The target is barrier-to-autointegration factor, a small DNA-binding protein. The site is a mostly helical surface with a hydrophobic center, flanked by acidic residues and loops.

Target sequence: MTTSQKHQDFVAEPIGDKSLGTLVGIGDVLGRKLEDKGFDKAYVVLGQFLVLKDLFREWLKDTCGANAKQSRDCYGCLKEWCDAFL

The binder is a nanobody with this starting sequence: ELQLVESGGGLVQAGGSLTVSCAASGRTDGILISGWSRQAPGKERELVAGISSNGYPRYADTVKGRFTISRDNAKNTLYLQMNSLKPEDTAMYYCAASLRVDRYHVRLYWGQGTQVTVSG

The predicted pose of the binder on its target:
Amino acid sequence: MTTSQKHQDFVAEPIGDKSLGTLVGIGDVLGRKLEDKGFDKAYVVLGQFLVLKDLFREWLKDTCGANAKQSRDCYGCLKEWCDAFL
Amino acid sequence: ELQLVESGGGLVQAGGSLTVSCAASGRTDGILISGWSRQAPGKERELVAGISSNGYPRYADTVKGRFTISRDNAKNTLYLQMNSLKPEDTAMYYCAASLRVDRYHVRLYWGQGTQVTVSG
Repeated sequence: MTTSQKHQDFVAEPIGDKSLGTLVGIGDVLGRKLEDKGFDKAYVVLGQFLVLKDLFREWLKDTCGANAKQSRDCYGCLKEWCDAFL
Repeated sequence: ELQLVESGGGLVQAGGSLTVSCAASGRTDGILISGWSRQAPGKERELVAGISSNGYPRYADTVKGRFTISRDNAKNTLYLQMNSLKPEDTAMYYCAASLRVDRYHVRLYWGQGTQVTVSG
């Protein structure tokens, strides 16, 4: 099993005021694109995931240009976080 | 506490149109996104549409081109315009919203639902 340290760190704690960069698959470039559209914290992105569910990956791709791996990784860390904390 | 109340459901013939509404009250300042889901008898609840704070809507493939989601921020009301309705659109329609409830928590809220029945 190959879950990254970033993934393990993200799912280990409450969402709080975590930055976009703590989301797996979201680096500086995608983070800046999200911020430009008003999605400036991890909790804002989590909020999208909670409602959009199966549509989240397409929303992420359209909003910040995430590729298939990046959107899968971001979806995965958010889903695991929700399974653990919700 | 956030409360979501749907209205506007009813019986409509196939090919017809219907608009359902969702009024949000209480702690509306912390809403991150709103959307509509539906559940037909014997089926799992499925997302129909969502609309993020940047105003761009997303739709399930099964309703794309027929349904339109919109939001009136002044009235804290979410709308779903449903056109070209089909019998398979028959379901309980639920409003959903995610809310930042405090510094550490985001929570998903649901309304009680409004029934849409498409005959024919």

Residues are numbered sequentially along each chain, not by an antibody scheme. All structures and binding effects here are computed, and none is measured.

Of the nanobody's three binding loops, CDR1 starts against target Y43, G47, Q48, V51 and L52. CDR2 lies by target F39, E58, W59 and D62, and CDR3 stretches from target G16 and D17 to L50. Each step mutates the best design so far, and its mutations are kept only if the prediction improves.

## Step 1: L32G, S98Y, Y104E

Swapping in L32G, S98Y and Y104E is predicted to leave a far weaker binder. Originally, binder L32 rests on target Y43 and G47, S98 hydrogen-bonds to the target G47 backbone, and Y104 grazes the target's P14 loop. The variant cannot be placed reliably. Tyrosine may be too large at 98, and glycine gives up leucine's packing, but their effects cannot be separated.

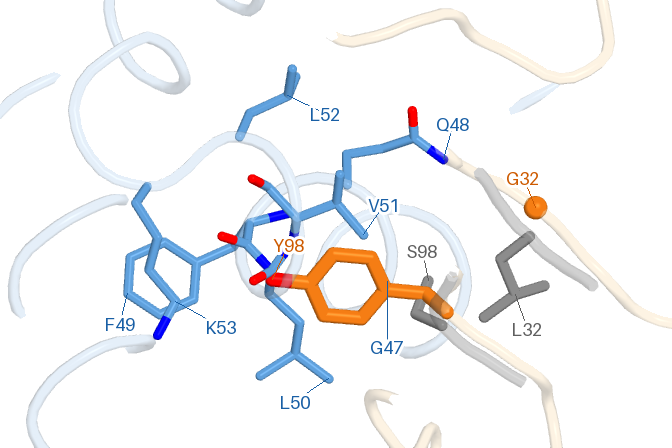
S98Y and L32G laid onto the earlier pose near target G47, Q48 and L50, with old side chains gray, new ones orange and target residues blue. In every panel, a dashed line is a polar contact in that particular model; the discussion ignores those that don't recur across predictions.

## Step 2: R58M, H105Y

The R58M and H105Y variant is predicted to bind better. In CDR2, methionine gives up a salt bridge to target D62, but keeps target E58 and W59 and adds L52 and L55. In CDR3, histidine had no steady partner, whereas tyrosine meets target P14, W81 and F85. Binder K64 also gains a salt bridge to target E58, and binder Y104 a backbone hydrogen bond to target I15. Both mutations plausibly bury more hydrophobic surface, and both are carried forward.

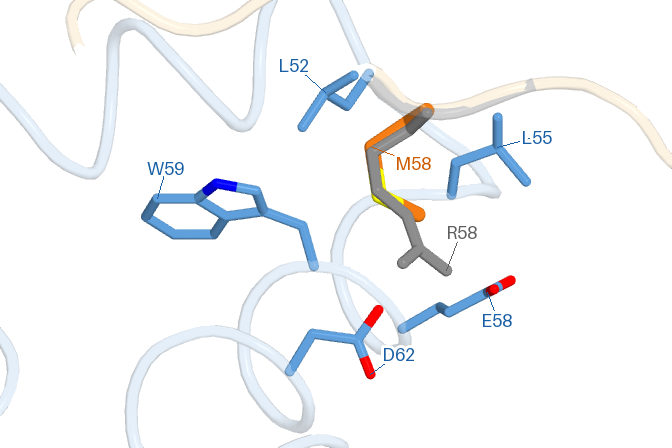
R58M among target L52, L55, E58, W59 and D62.

## Step 3: G35L, Y56K, R100Y

With G35L, Y56K and R100Y, the modelled binder holds the target far less firmly. No dependable pose emerges. Beforehand, G35 sits at the edge of target V51, Y56 engages target W59 and D62, and R100 bonds to target G16, D17 and Y43. Tyrosine cannot replace arginine's salt bridge, which is one likely cost.

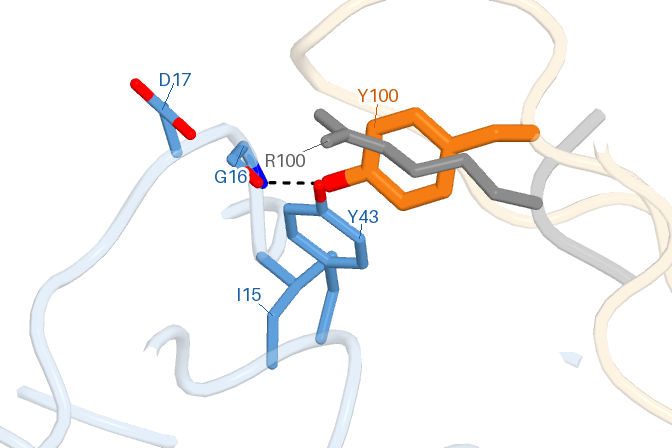
R100Y near target G16, D17 and Y43.

## Step 4: Y105V, L108F

Predicted binding is greatly impaired by Y105V and L108F, and the variant's placement is uncertain. Valine is probably too short to reach target W81 and F85 as tyrosine does, while phenylalanine may crowd target L50, where leucine rests.

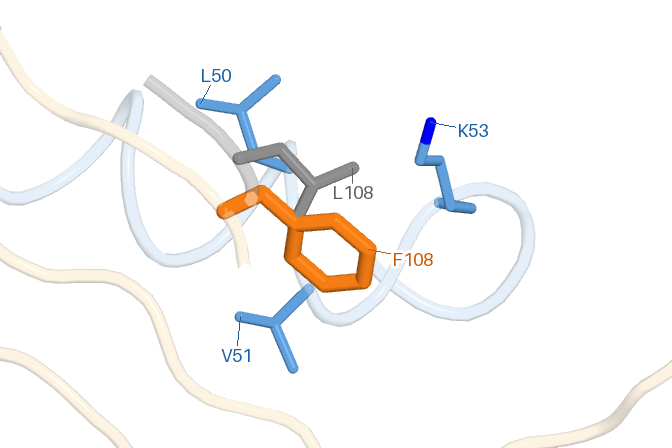
L108F beside target L50, V51 and K53.

## Step 5: S98L, R107K

The computed affinity of the S98L and R107K variant drops sharply, with no trustworthy pose. R107 only skims target L50, and lysine keeps its charge. Suspicion therefore falls on 98, where leucine, like tyrosine earlier, puts bulk where a small serine bonds to the target G47 backbone.

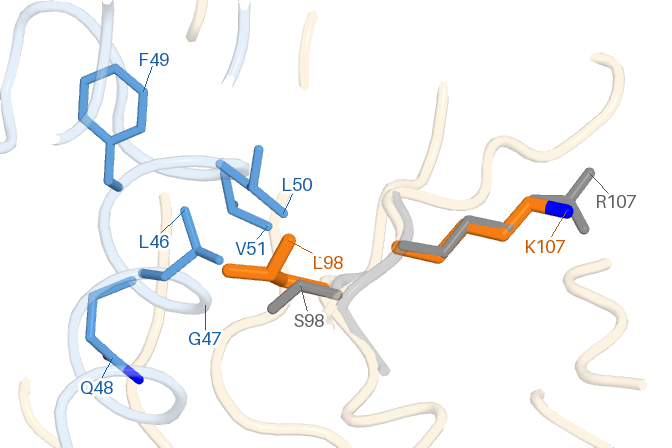
S98L and R107K laid onto the earlier pose near target G47, L50 and V51.

## Step 6: S52T, L108I

S52T and L108I make little difference to predicted binding. Threonine keeps target F39 and adds W59, while isoleucine keeps target L50 and adds V51. Binder Y105, however, loses target P14. These conservative changes seem tolerated, but they are not kept.

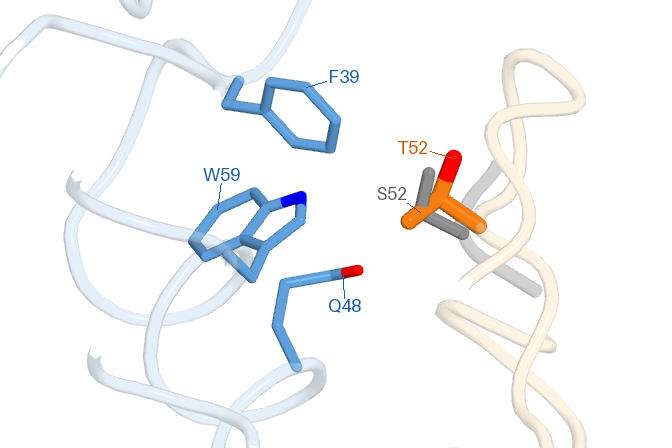
S52T beside target F39, Q48 and W59.

## Step 7: I33L, S34G

Introducing I33L and S34G is expected to weaken the binder. Leucine touches target Q48, V51 and L52 just as isoleucine does, and glycine loses only a marginal contact with target V51. Elsewhere, binder R103 gains a backbone bond to target G16 and binder Y105 loses target P14. These contacts do not clearly explain the decline.

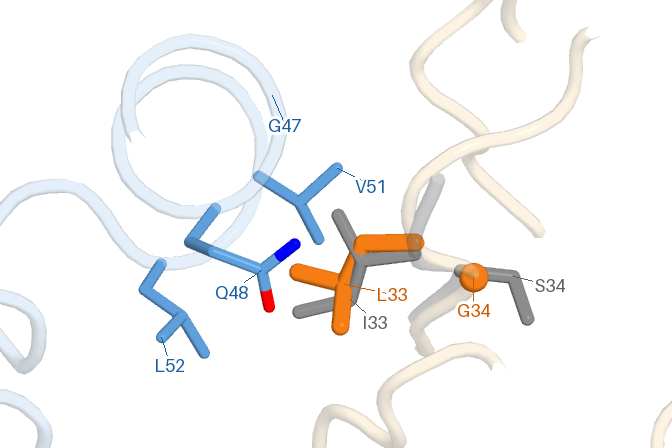
I33L and S34G near target Q48, V51 and L52.

## Step 8: S52P, Y56P

The S52P and Y56P variant binds better in the model. Proline 52 stays against target F39, and framework residue L47 gains target V51, yet proline 56 abandons tyrosine's contacts with target W59 and D62. Contacts alone do not account for the gain. Proline restricts the backbone, so the pair may hold CDR2 in a favorable shape. Both join the best design so far.

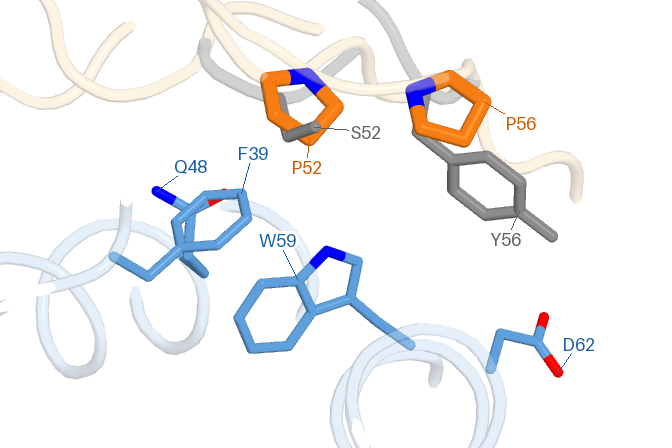
S52P and Y56P with target F39, Q48, W59 and D62.

## Step 9: S34I, M58Y, R100K

With S34I, M58Y and R100K, the binder is predicted to hold on less firmly. Isoleucine 34 finds no steady partner. Tyrosine 58 gains target L55 and a hydrogen bond to target D62 but leaves target L52, and binder K64 loses its salt bridge. Lysine 100 keeps target Y43 but loses the bonds to target G16 and D17, suggesting that positive charge alone cannot replace arginine's longer, forked side chain.

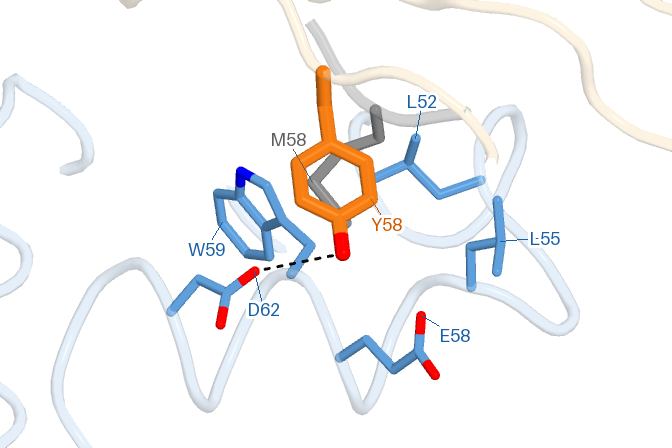
M58Y among target L52, L55, E58, W59 and D62.

## Step 10: I33A, M58E

Modelled binding is impaired in the I33A and M58E variant. Alanine keeps target Q48 and V51, but both mutated positions lose target L52. The new glutamate sits close to target E58 and D62, and binder K64 loses its salt bridge. Repulsion between like charges is a likely contributor.

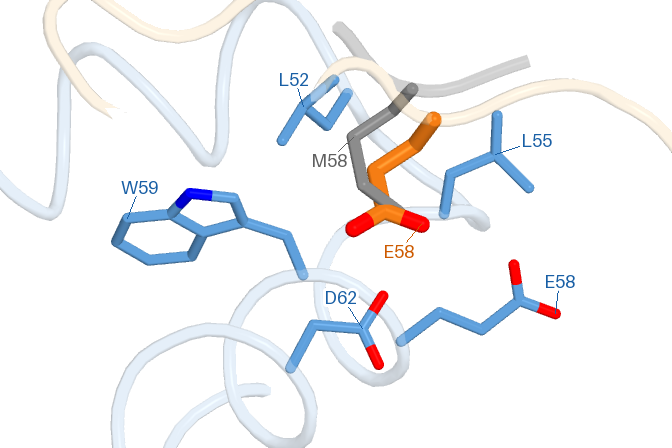
M58E near target E58, W59 and D62.

## Step 11: Y104W, V106F

Predicted affinity falls steeply with Y104W and V106F. Tryptophan keeps target P14 and adds G16. Valine 106 fits among target Y43, L46 and L50, whereas phenylalanine trades L50 for target I15. The ring may be too large for that hydrophobic niche, though tryptophan could share the blame.

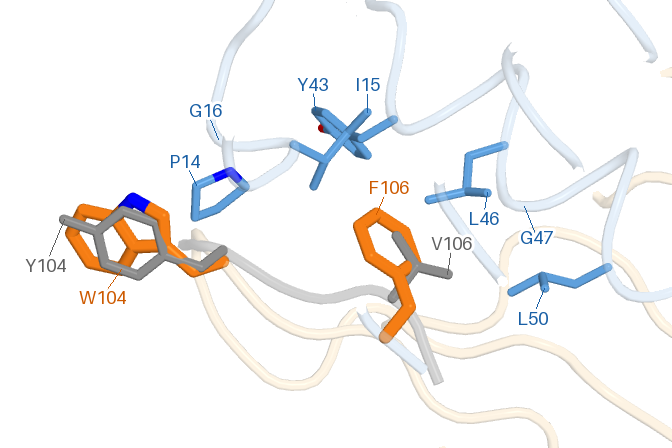
V106F and Y104W with target P14, I15, Y43, L46 and L50.

## Step 12: L32Y, R103K

L32Y and R103K make computed binding much weaker. Tyrosine keeps target Y43 but shifts from target G47 to V44, losing the backbone hydrogen bond to target Q48. Lysine 103 drops arginine's salt bridge to target D17, and binder R100 loses its bond to target G16. The larger ring may unseat CDR1 and disturb neighboring CDR3.

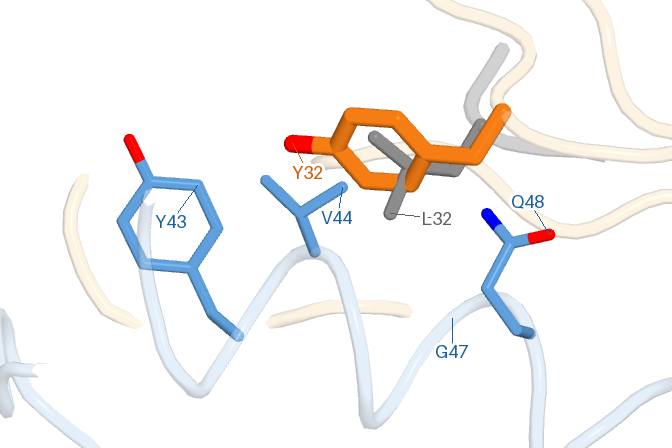
L32Y beside target Y43, V44, G47 and Q48.

## Step 13: M58R, Y59W

Swapping in M58R and Y59W leaves a weaker binder in the prediction. Either aromatic at binder position 59 merely brushes target L55. Arginine forms salt bridges to target E58 and D62 but loses target L52, while binder K64 loses its bridge and binder P52 leaves target F39. Together with step 2, this suggests that hydrophobic packing is worth more than charge pairing at 58.

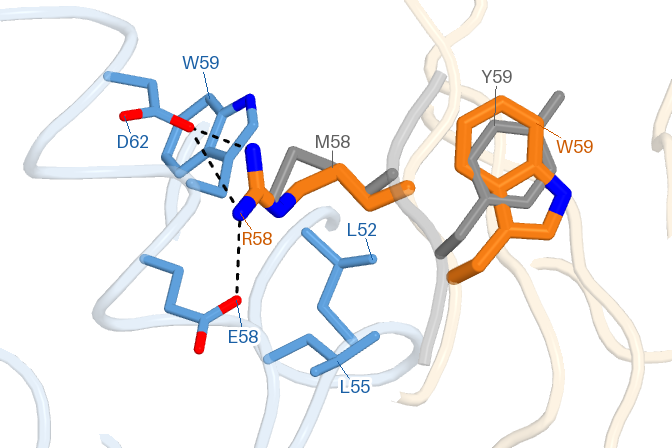
Binder mutations M58R and Y59W near target L52, L55, E58, W59 and D62.

## Step 14: I33A, R103P, Y104D

The I33A, R103P and Y104D variant is expected to bind better. Alanine again gives up target L52. Proline exchanges a salt bridge to target D17 for a backbone hydrogen bond with target G16, and aspartate keeps target P14 while its backbone bonds to target I15. Binder S53 gains a bond to target Q48, and binder P52 moves from target F39 to W59.

Backbone pairing between CDR3 and the target loop may drive the gain, though no mutation is tested alone. The presence of I33A here also points toward M58E as the problem in step 10. All three mutations are carried forward.

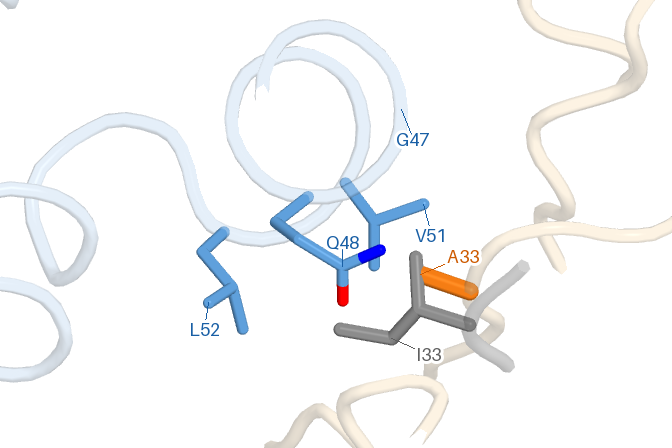
I33A beside target Q48, V51 and L52.

## Step 15: P52L, A97W, D104M

With P52L, A97W and D104M, the binder's predicted grip loosens. Leucine adds target F39 and Q48, but binder L32, A33 and S53 all lose contacts with that glutamine, perhaps because leucine crowds it. Tryptophan 97 has no steady partner, where alanine grazed target V51. Methionine adds target G16 but loses the backbone bond to target I15.

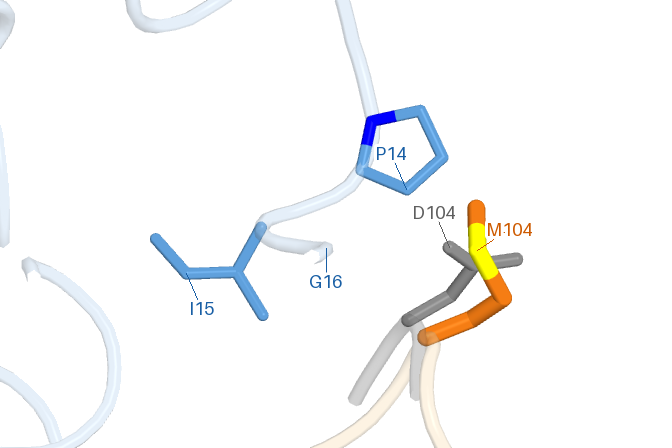
D104M beside target P14, I15 and G16.

## Step 16: D104K, R107Y

Computed binding is essentially unchanged by D104K and R107Y, so neither is kept. Tyrosine settles on target L86, which arginine hardly reached. Lysine preserves both the contact with target P14 and the backbone bond to target I15 despite reversing the charge, suggesting that backbone position matters more than charge at 104.

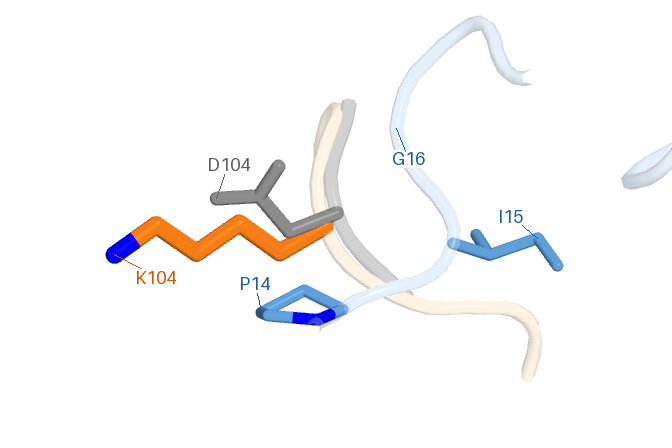
D104K beside target P14, I15 and G16.

## Step 17: S34I, P52Y, R100I

The modelled affinity of the S34I, P52Y and R100I variant decreases greatly. Position 34 remains peripheral. Tyrosine adds target F39 and Q48 and a hydrogen bond to target W59. Isoleucine 100 keeps target Y43 but loses the bonds to target G16 and D17, and binder S53 and D104 lose their backbone bonds. These polar losses probably outweigh the added packing.

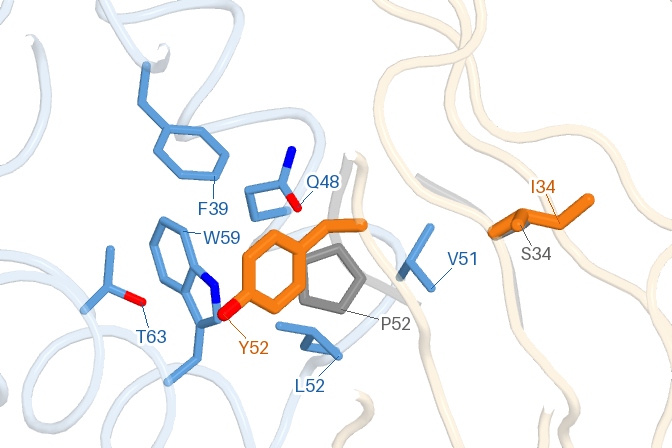
P52Y and S34I near target F39, Q48, V51 and W59.

## Step 18: L32Y, V106A

L32Y and V106A make predicted binding far weaker. Tyrosine again adds target V44 and loses the backbone bond to target Q48. Alanine reaches only target L46, giving up Y43 and L50. Binder R100 and D104 also lose their bonds to the target loop, so bulk at 32, a gap at 106, or both may displace CDR3.

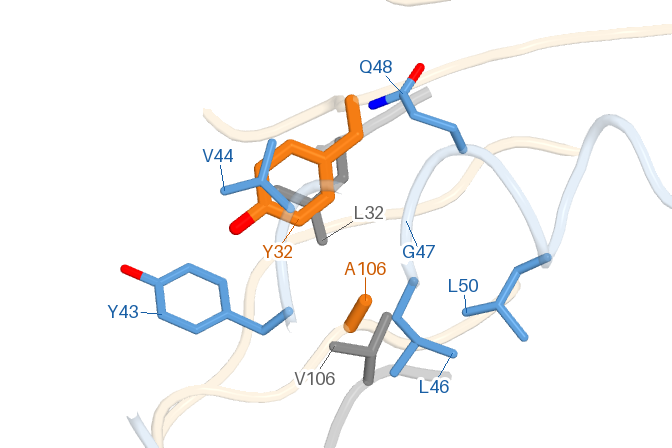
L32Y and V106A with target Y43, V44, L46, Q48 and L50.

## What the predictions favor

The best design overall comes from step 14 and carries I33A, S52P, Y56P, R58M, R103P, Y104D and H105Y. It is predicted to bind far better than the start, with moderate confidence in its modelled interface.

Final sequence: ELQLVESGGGLVQAGGSLTVSCAASGRTDGILASGWSRQAPGKERELVAGIPSNGPPMYADTVKGRFTISRDNAKNTLYLQMNSLKPEDTAMYYCAASLRVDPDYVRLYWGQGTQVTVSG

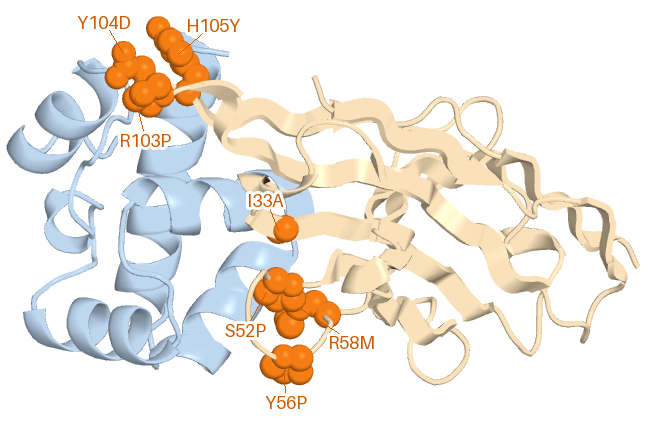
The final complex, with the target pale blue, the binder pale orange and side chains that differ from the start as orange spheres.

Because mutations always come in groups, preferences at single positions are inferences. At the center, the predictions favor closely fitted side chains: leucine at 32 against target Y43 and G47, a small hydrogen-bonding serine at 98, and valine at 106 among target Y43, L46 and L50. Alanine suffices at 33, and leucine or isoleucine suits 108.

Around that center, they favor methionine at 58 against target L52 and W59, tyrosine at 105 against target W81 and F85, and arginine at 100 to engage target G16 and D17. Prolines at 52, 56 and 103 accompany gains, possibly by shaping the loops. Position 104 accepts either charge while its backbone pairs with target I15.

The predictions argue against bulk at 32 and 98, a larger or smaller residue at 106, large side chains at 52, charge at 58, and replacing arginine at 100. Extra contacts do not appear to pay when they cost the hydrogen bonds to target Q48 or to the target loop from I15 to D17.